# Substitutions in a nanobody designed against a phage integrase SAM-like domain

The starting design is a 118-residue nanobody (VHH) that sits against a mostly helical surface of its target, a phage integrase N-terminal SAM-like domain-containing protein from Actinomycetes. All structures and outcomes here come from computer prediction, and none has been measured in a laboratory. Residues are numbered sequentially along each chain, without an antibody numbering scheme.

Target sequence: METILLAPSASLPVEDRLHLAIAAYLARYKDLSRKHAATDLRAFVSWCQERGLQPLQAQRPHIELYVRWMQEQARYKPSTVSRRLSVVIGFFRTCVIDGVLEHSPADYVRRPHVPPESPTLA

Starting design: QVQLQESGGGLVQPGGSLRLSCIASGRLTSDYVMGWFRQVPGKERTFVSGILWTRDSIYYVNSVKGRFTISRDRAKNTVYLQMNSLKPEDTAVYYCAAFKTTTLILYWGQGTQVTVSS

Backbone model:
């Protein structure tokens, strides 16, 4: 267990923690995949900001609302919803691995059904 | 756009120290995170440490905490990585990066080799 004096997750302003967490996450992607992951993650960050929610303070119900919003209001295809949820899950898992968060709010979020042969944009 | 140039890499024995420098060209606004990444041949580039350009908000991955120190000199448009107590597993190409948080775009330097071996 790391000491409570290790700085980045406990003492930083929430926005600074977010920016550092995003950089750490995106480093795990290569070139084109990084651009796609950044786009998908920006969508989540923007969704949170529009609702006054800090992304690193999101709870499981907020992640579930994001999924529902993508399905019902943004009207994304099921494959797009699944892909964007996967980026959010991966982001929070990285936050746990890197010590930004103690546990992931995306654990146990139900994945939406993706029908067979759903179109996938290249 | 932002262009980055690293320097300060080299060969060092275990337990030794190196100081990396990264000079940025172009204006770094308050929405930048500056950082260091490293890459071992055949593996993915991984995050090492980051610092906000206009604030002293700093992050280190667990494997370098207590050994590495990131800092910046805004007047010189430069970011530093002081690497102490170096271990063979720190051997990698080290890249400077500038991350513009408003666009999520990551700008890269060309890299500098750090080799830790006896």
């Amino acid at each position: 267990m790391e000491t409570i004096l290790l700085a980045p997750s406990a003492s930083l302003p929430v926005e600074d923690r977010l920016h550092l967490a995003i950089a750490a996450y995106l480093a795990r992607y290569k070139d084109l995949s990084r651009k796609h992951a950044a786009t998908d993650l920006r969508a989540f960050v923007s969704w949170c900001q529009e609702r006054g929610l800090q992304p690193l303070q999101a709870q499981r119900p907020h992640i579930e609302l994001y999924v529902r919003w993508m399905q019902e209001q943004a009207r994304y295809k099921p494959s797009t919803v699944s892909r964007r949820l996967s980026v959010v899950i991966g982001f929070f898992r990285t936050c746990v691995i890197d010590g930004v968060l103690e546990h992931s709010p995306a654990d146990y979020v139900r994945r939406p059904h993706v029908p067979p042969e759903s179109p996938t944009l290249a | 756009q932002v262009q980055l140039q690293e320097s300060g890499g080299g060969l060092v024995q275990p337990g030794g120290s190196l100081r990396l420098s990264c000079i940025a060209s172009g204006r770094l606004t308050s929405d930048y995170v500056m950082g260091w990444f490293r890459q071992v041949p055949g593996k993915e580039r991984t995050f090492v440490s980051g610092i906000l350009w206009t604030r002293d908000s700093i992050y280190y991955v667990n494997s370098v905490k207590g050994r590495f120190t990131i800092s910046r000199d805004r007047a010189k448009n430069t970011v530093y990585l002081q690497m102490n107590s170096l271990k063979p597993e720190d051997t990698a190409v080290y890249y400077c990066a500038a991350f513009k948080t408003t666009t999520l775009i990551l700008y890269w330097g060309q890299g500098t080799q750090v080799t830790v071996s006896s």

In CDR2, binder L52, R55 and S57 gather around target D16, with R55 forming a salt bridge and S57 a hydrogen bond. Binder Y59 lies against target D98 and V100 and hydrogen-bonds to the D98 backbone. Framework residues F37 and F47 cover target A27 and A24, respectively. In CDR3, F99 rests on target I22, A23 and L26, T101 on target H19, L104 on target A38 and R42, and L106 on target R34, while the T103 backbone hydrogen-bonds to target R42. Each variant is made from and compared with the working design, the best one so far.

1. D31K is predicted to be harmless, but brings no gain. This CDR1 position makes no lasting contact with the target as either aspartate or lysine, which probably explains why reversing its charge matters so little. The starting design remains the working design.

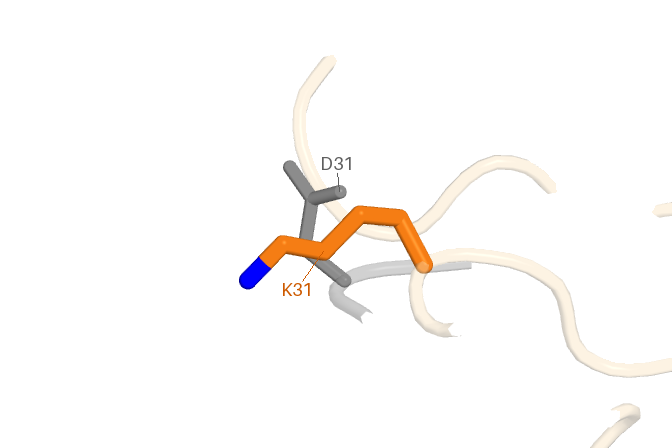
The D31K site, with the old side chain in gray and the new one in orange; target residues, blue in the close-ups, are too distant to appear here. In every panel, a dashed line is a polar contact in that particular model; the text goes by what most predictions agree on, which may be fewer bonds.

2. R55F is expected to hurt, and the complex can no longer be modelled with confidence. Phenylalanine has no positive charge with which to replace the CDR2 arginine's salt bridge to target D16, a likely reason for the loss. R55 is retained.

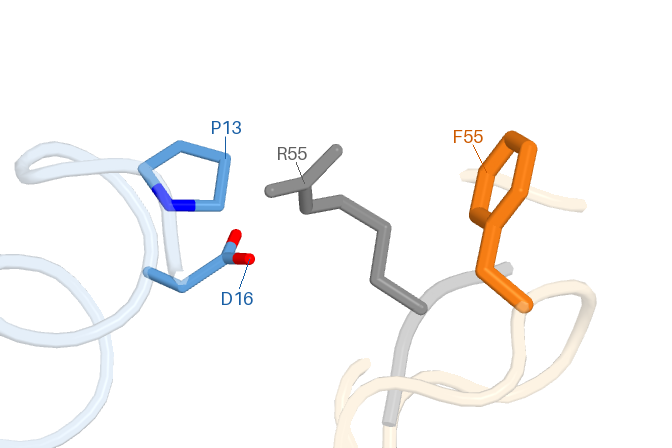
R55F with target P13 and D16.

3. S57N gives a poorer predicted binder, with no reliable placement on the target. The CDR2 serine hydrogen-bonds to target D16 at close range. Asparagine can also donate hydrogen bonds, but its longer amide side chain may not suit that spacing, and it is not kept.

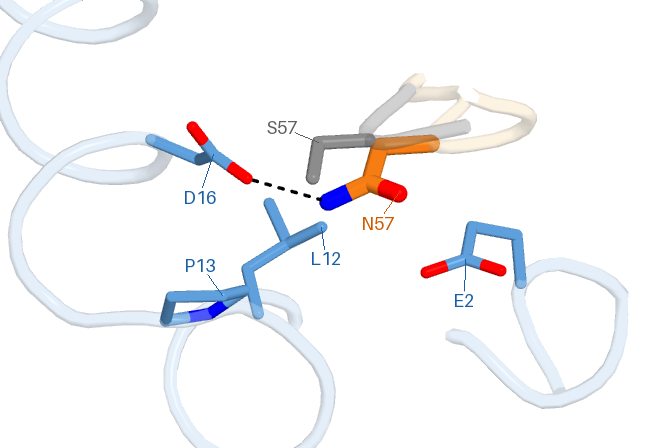
S57N with target E2, L12, P13 and D16.

4. L52D/F99L is a large predicted loss and is discarded. No dependable complex emerges, so only the old contacts offer clues. Aspartate at CDR2 position 52 would put a negative charge beside target D16, while leucine at CDR3 position 99 removes the ring covering target I22, A23 and L26. Either or both could be responsible.

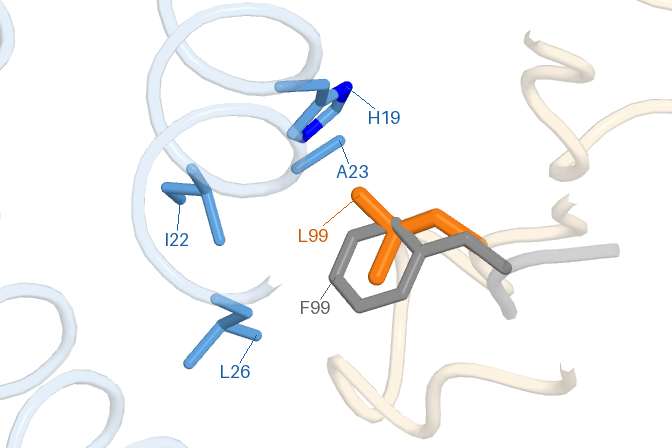
The F99L substitution with target H19, I22, A23 and L26.

5. With R55G/F99Y the modelled interaction gets much weaker, and the binder's position becomes uncertain. Glycine removes the salt bridge to target D16 and makes CDR2 more flexible. Tyrosine adds a polar hydroxyl to a ring that faced nonpolar target I22, A23 and L26. Their effects cannot be separated, and neither is adopted.

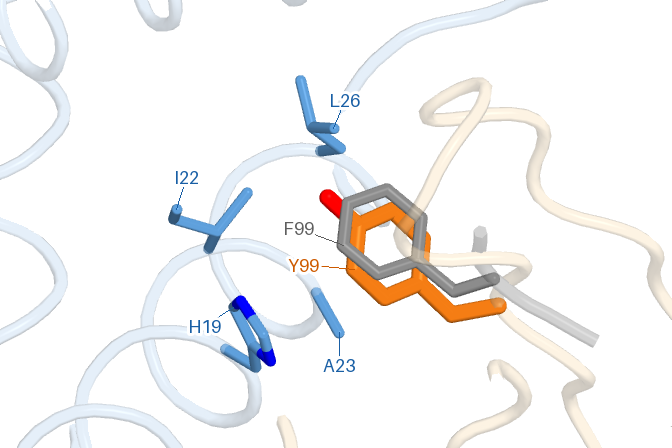
The F99Y substitution with target H19, I22, A23 and L26.

6. R55L is predicted to be harmful, again leaving the docking unresolved. Leucine, like phenylalanine and glycine, cannot pair with the charge of target D16. Together these variants suggest that the salt bridge matters and that nonpolar bulk does not replace it, so R55 stays.

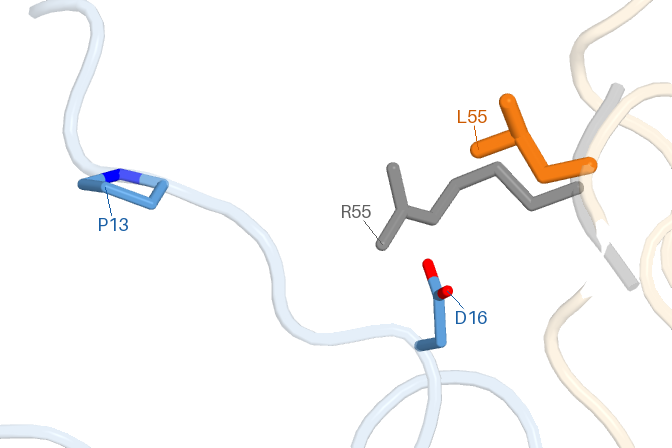
R55L with target P13 and D16.

7. T103S leaves predicted binding about the same. The backbone hydrogen bond from this CDR3 position to target R42 gives way to a glancing contact, which suggests that the bond contributes little. The working design is unchanged.

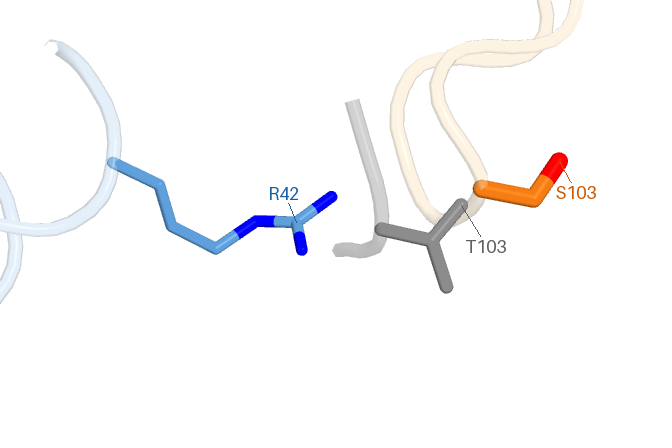
T103S with target R42.

8. I58F/T103W is expected neither to help nor to hurt. In CDR2, binder I58 only grazes target L12 and L20, and phenylalanine only grazes L20. Tryptophan at 103 loses the hydrogen bond to target R42 and finds no stable contact of its own. Neither ring appears to gain useful contact, and the pair is set aside.

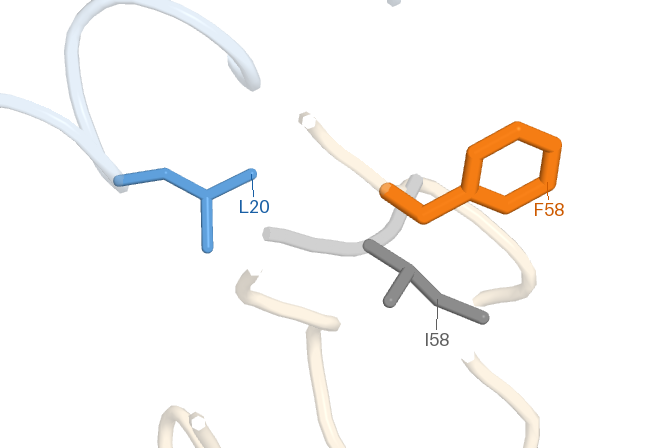
The I58F substitution with target L20.

9. S57D is a predicted loss, and the model cannot settle on a bound arrangement. Aspartate replaces a hydrogen-bond donor with a negative charge next to target D16, so repulsion may add to the loss of the serine's bond. S57 is retained.

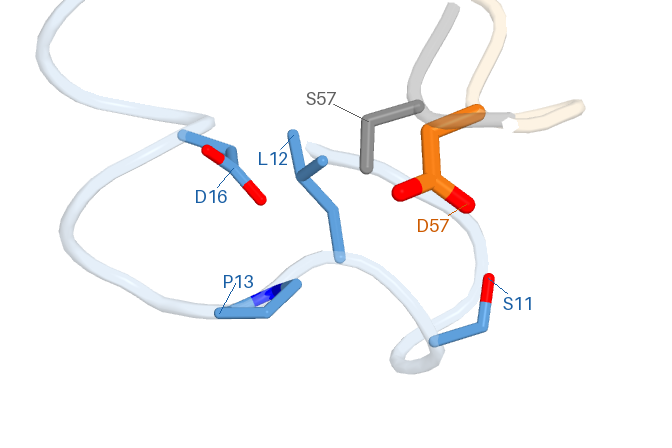
S57D with target S11, L12, P13 and D16.

10. F99H/T101R makes little difference to the modelled interaction, although the binder shifts on the target. Histidine keeps the contact with target A23 but gives up those with I22 and L26. Arginine stays against target H19 and adds a hydrogen bond to it, while binder Y59 loses its contact and hydrogen bond with target D98. Gains and losses may offset each other, and the pair is not carried forward.

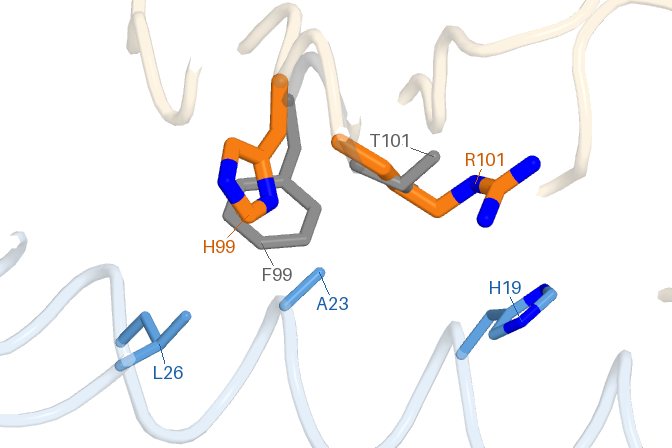
F99H/T101R with target H19, A23 and L26, the old binder laid onto the new pose.

11. S57H weakens the modelled interaction and yields no trustworthy complex. The imidazole ring may be too bulky for the place serine occupies against target D16. Histidine, like asparagine and aspartate, lacks serine's short reach and hydroxyl group, and it too is dropped.

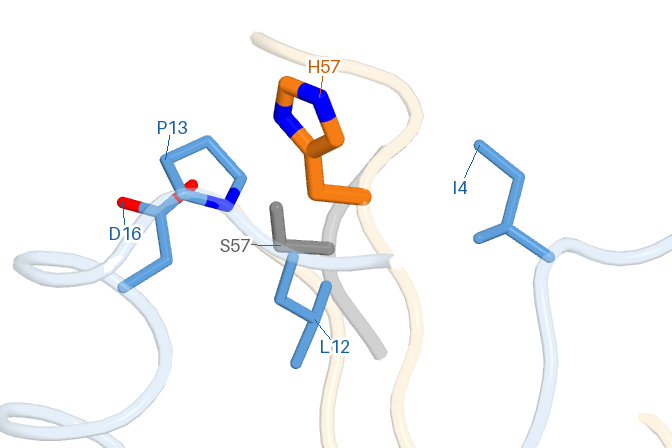
S57H with target I4, L12, P13 and D16.

12. S57T is predicted to be harmless. Threonine preserves both the hydrogen bond and the close contact with target D16, supporting the inference that this position needs a small side chain with a hydroxyl. Binder Y59 loses its contact and hydrogen bond with target D98 at no evident cost. With no gain, the starting design remains the working design.

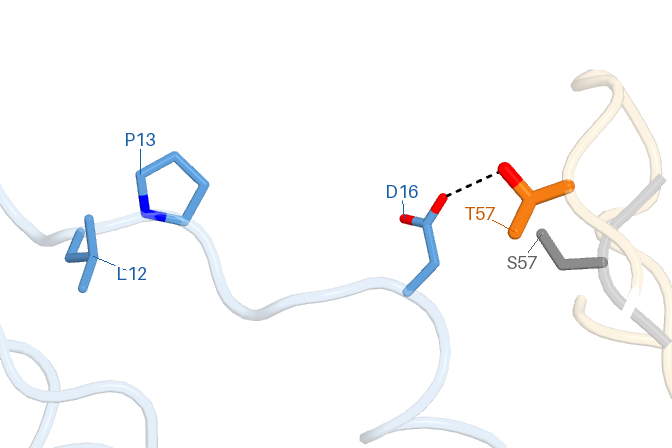
S57T with target L12, P13 and D16.

13. L104W gives a much better predicted binder. The CDR3 leucine reaches only target A38 and R42, whereas tryptophan keeps those contacts and extends to target I22, L26, L41 and V45. Its broad indole ring appears to fill a largely nonpolar patch between helices that leucine leaves partly uncovered. Elsewhere, binder E44 gains a salt bridge to target R28, and binder F47 meets target D98. This variant becomes the working design.

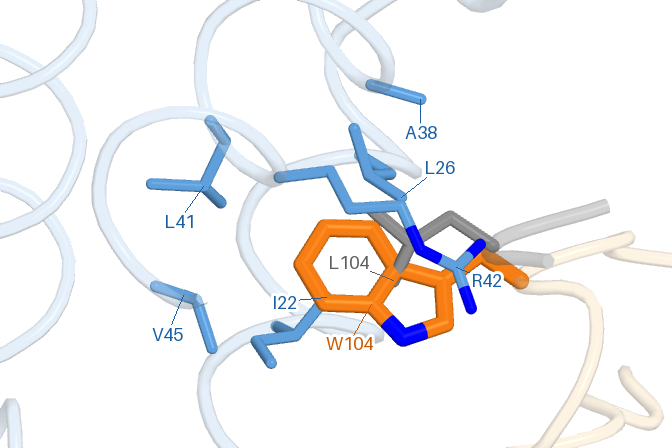
L104W with target I22, L26, A38, L41, R42 and V45.

14. Y59I/L106F is expected to help. In the working design, binder Y59 contacts target L12 and V100 and hydrogen-bonds to the backbone of target D98, G99 and V100. Isoleucine gives up those bonds and rests on target L20 and V100. At CDR3 position 106, leucine meets target A27 and R34, and phenylalanine extends that coverage to A23 and L26. Binder V33 also gains contact with target H19, while the E44 salt bridge disappears, along with the contacts of binder V61 with target D98 and binder W104 with target V45. Added nonpolar contact may outweigh these losses, though this variant alone cannot assign the credit. Both substitutions join L104W in the working design.

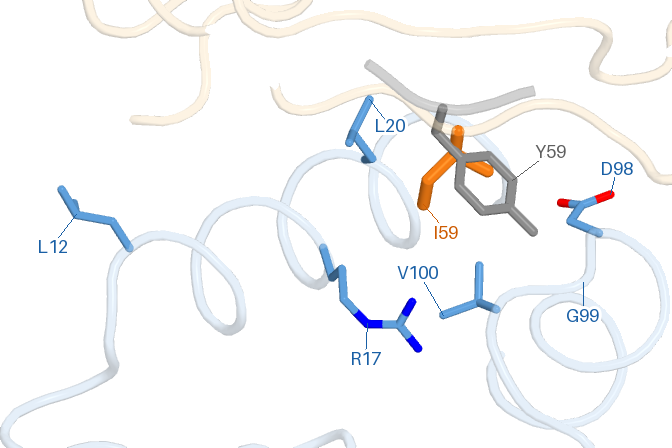
The Y59I substitution with target L12, R17, L20, D98, G99 and V100.

15. With G50L/I58L, predicted binding is essentially unchanged. Glycine at CDR2 position 50 only skims target L20, whereas leucine lies against target L20, A23 and A24. Position 58 remains at the fringe, brushing target L12 as well as L20. Binder R55 adds close contact with target D16, and binder W108 with target R34. The contacts do not explain the lack of a gain, and the pair is not kept.

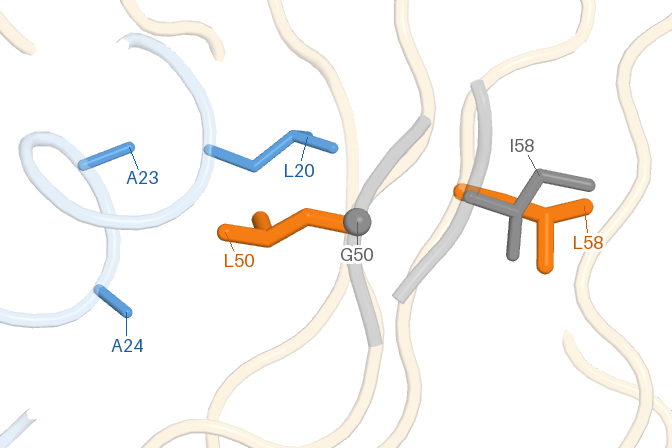
G50L/I58L with target L20, A23 and A24.

16. F106L makes the modelled interaction weaker. Restoring leucine keeps the contacts with target A27 and R34 but loses those with A23 and L26. This reversion isolates a benefit of F106, probably from its wider nonpolar coverage, while leaving the contribution of Y59I unknown. F106 stays.

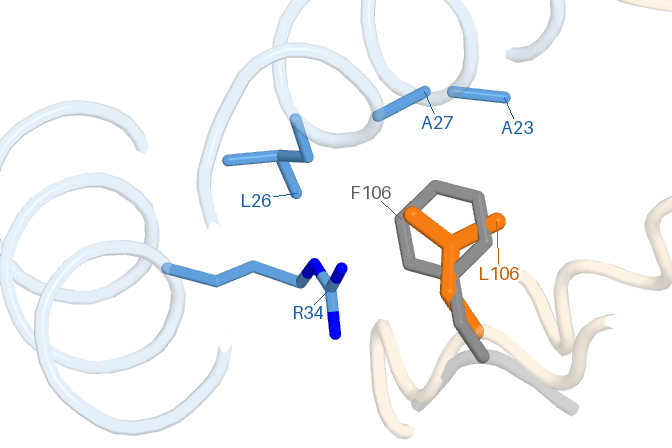
F106L with target A23, L26, A27 and R34.

17. I51N/L52I is neither a predicted gain nor a loss. CDR2 position 51 has only marginal contact with target L20 as either residue, and isoleucine at 52 meets target D16 and L20 just as leucine does. A nearly unchanged interface fits the outcome, and the working design stands.

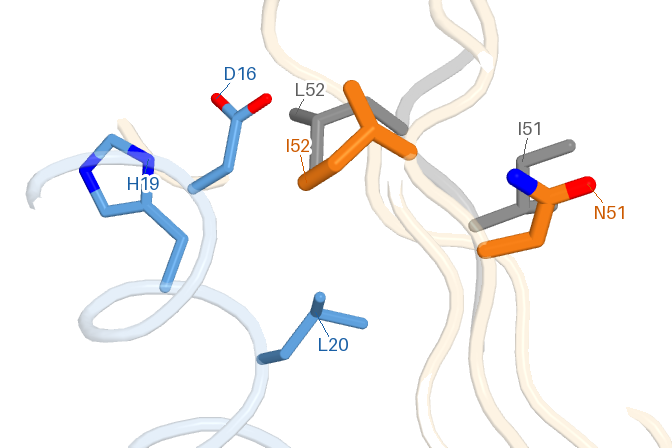
I51N/L52I with target D16, H19 and L20.

The best design overall is Y59I/L104W/L106F. It is a much better predicted binder than the starting design, and its interface is modelled with confidence.

Final design: QVQLQESGGGLVQPGGSLRLSCIASGRLTSDYVMGWFRQVPGKERTFVSGILWTRDSIIYVNSVKGRFTISRDRAKNTVYLQMNSLKPEDTAVYYCAAFKTTTWIFYWGQGTQVTVSS

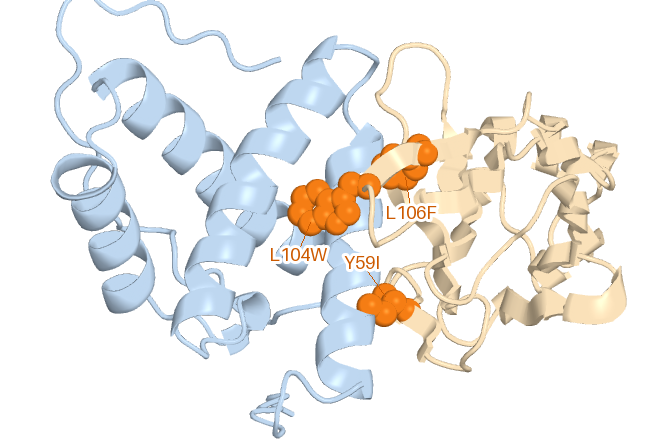
The final complex, with the target in pale blue, the binder in pale orange and the side chains that differ from the start as orange spheres.

The predictions favor a binder that covers the target's nonpolar helical surface with large aromatic side chains from CDR3. The clearest cases are tryptophan at binder position 104, against target I22, L26, A38, L41 and R42, and phenylalanine at 106, against target A23, L26, A27 and R34. Binder F99 shares this surface, although it is never changed alone and histidine is tolerated there alongside T101R. Framework F37 and F47 and CDR2 I59 extend the nonpolar coverage, but their individual contributions are untested.

At target D16, the predictions favor arginine at binder position 55 and serine or threonine at 57, with leucine or isoleucine nearby at 52. They argue against uncharged replacements at 55, larger or acidic side chains at 57, and the L52D/F99L pair. The substitutions tried at peripheral binder positions 31, 51, 58 and 103 bring no predicted gain, and extra contact alone, as at position 50, is no guarantee of one.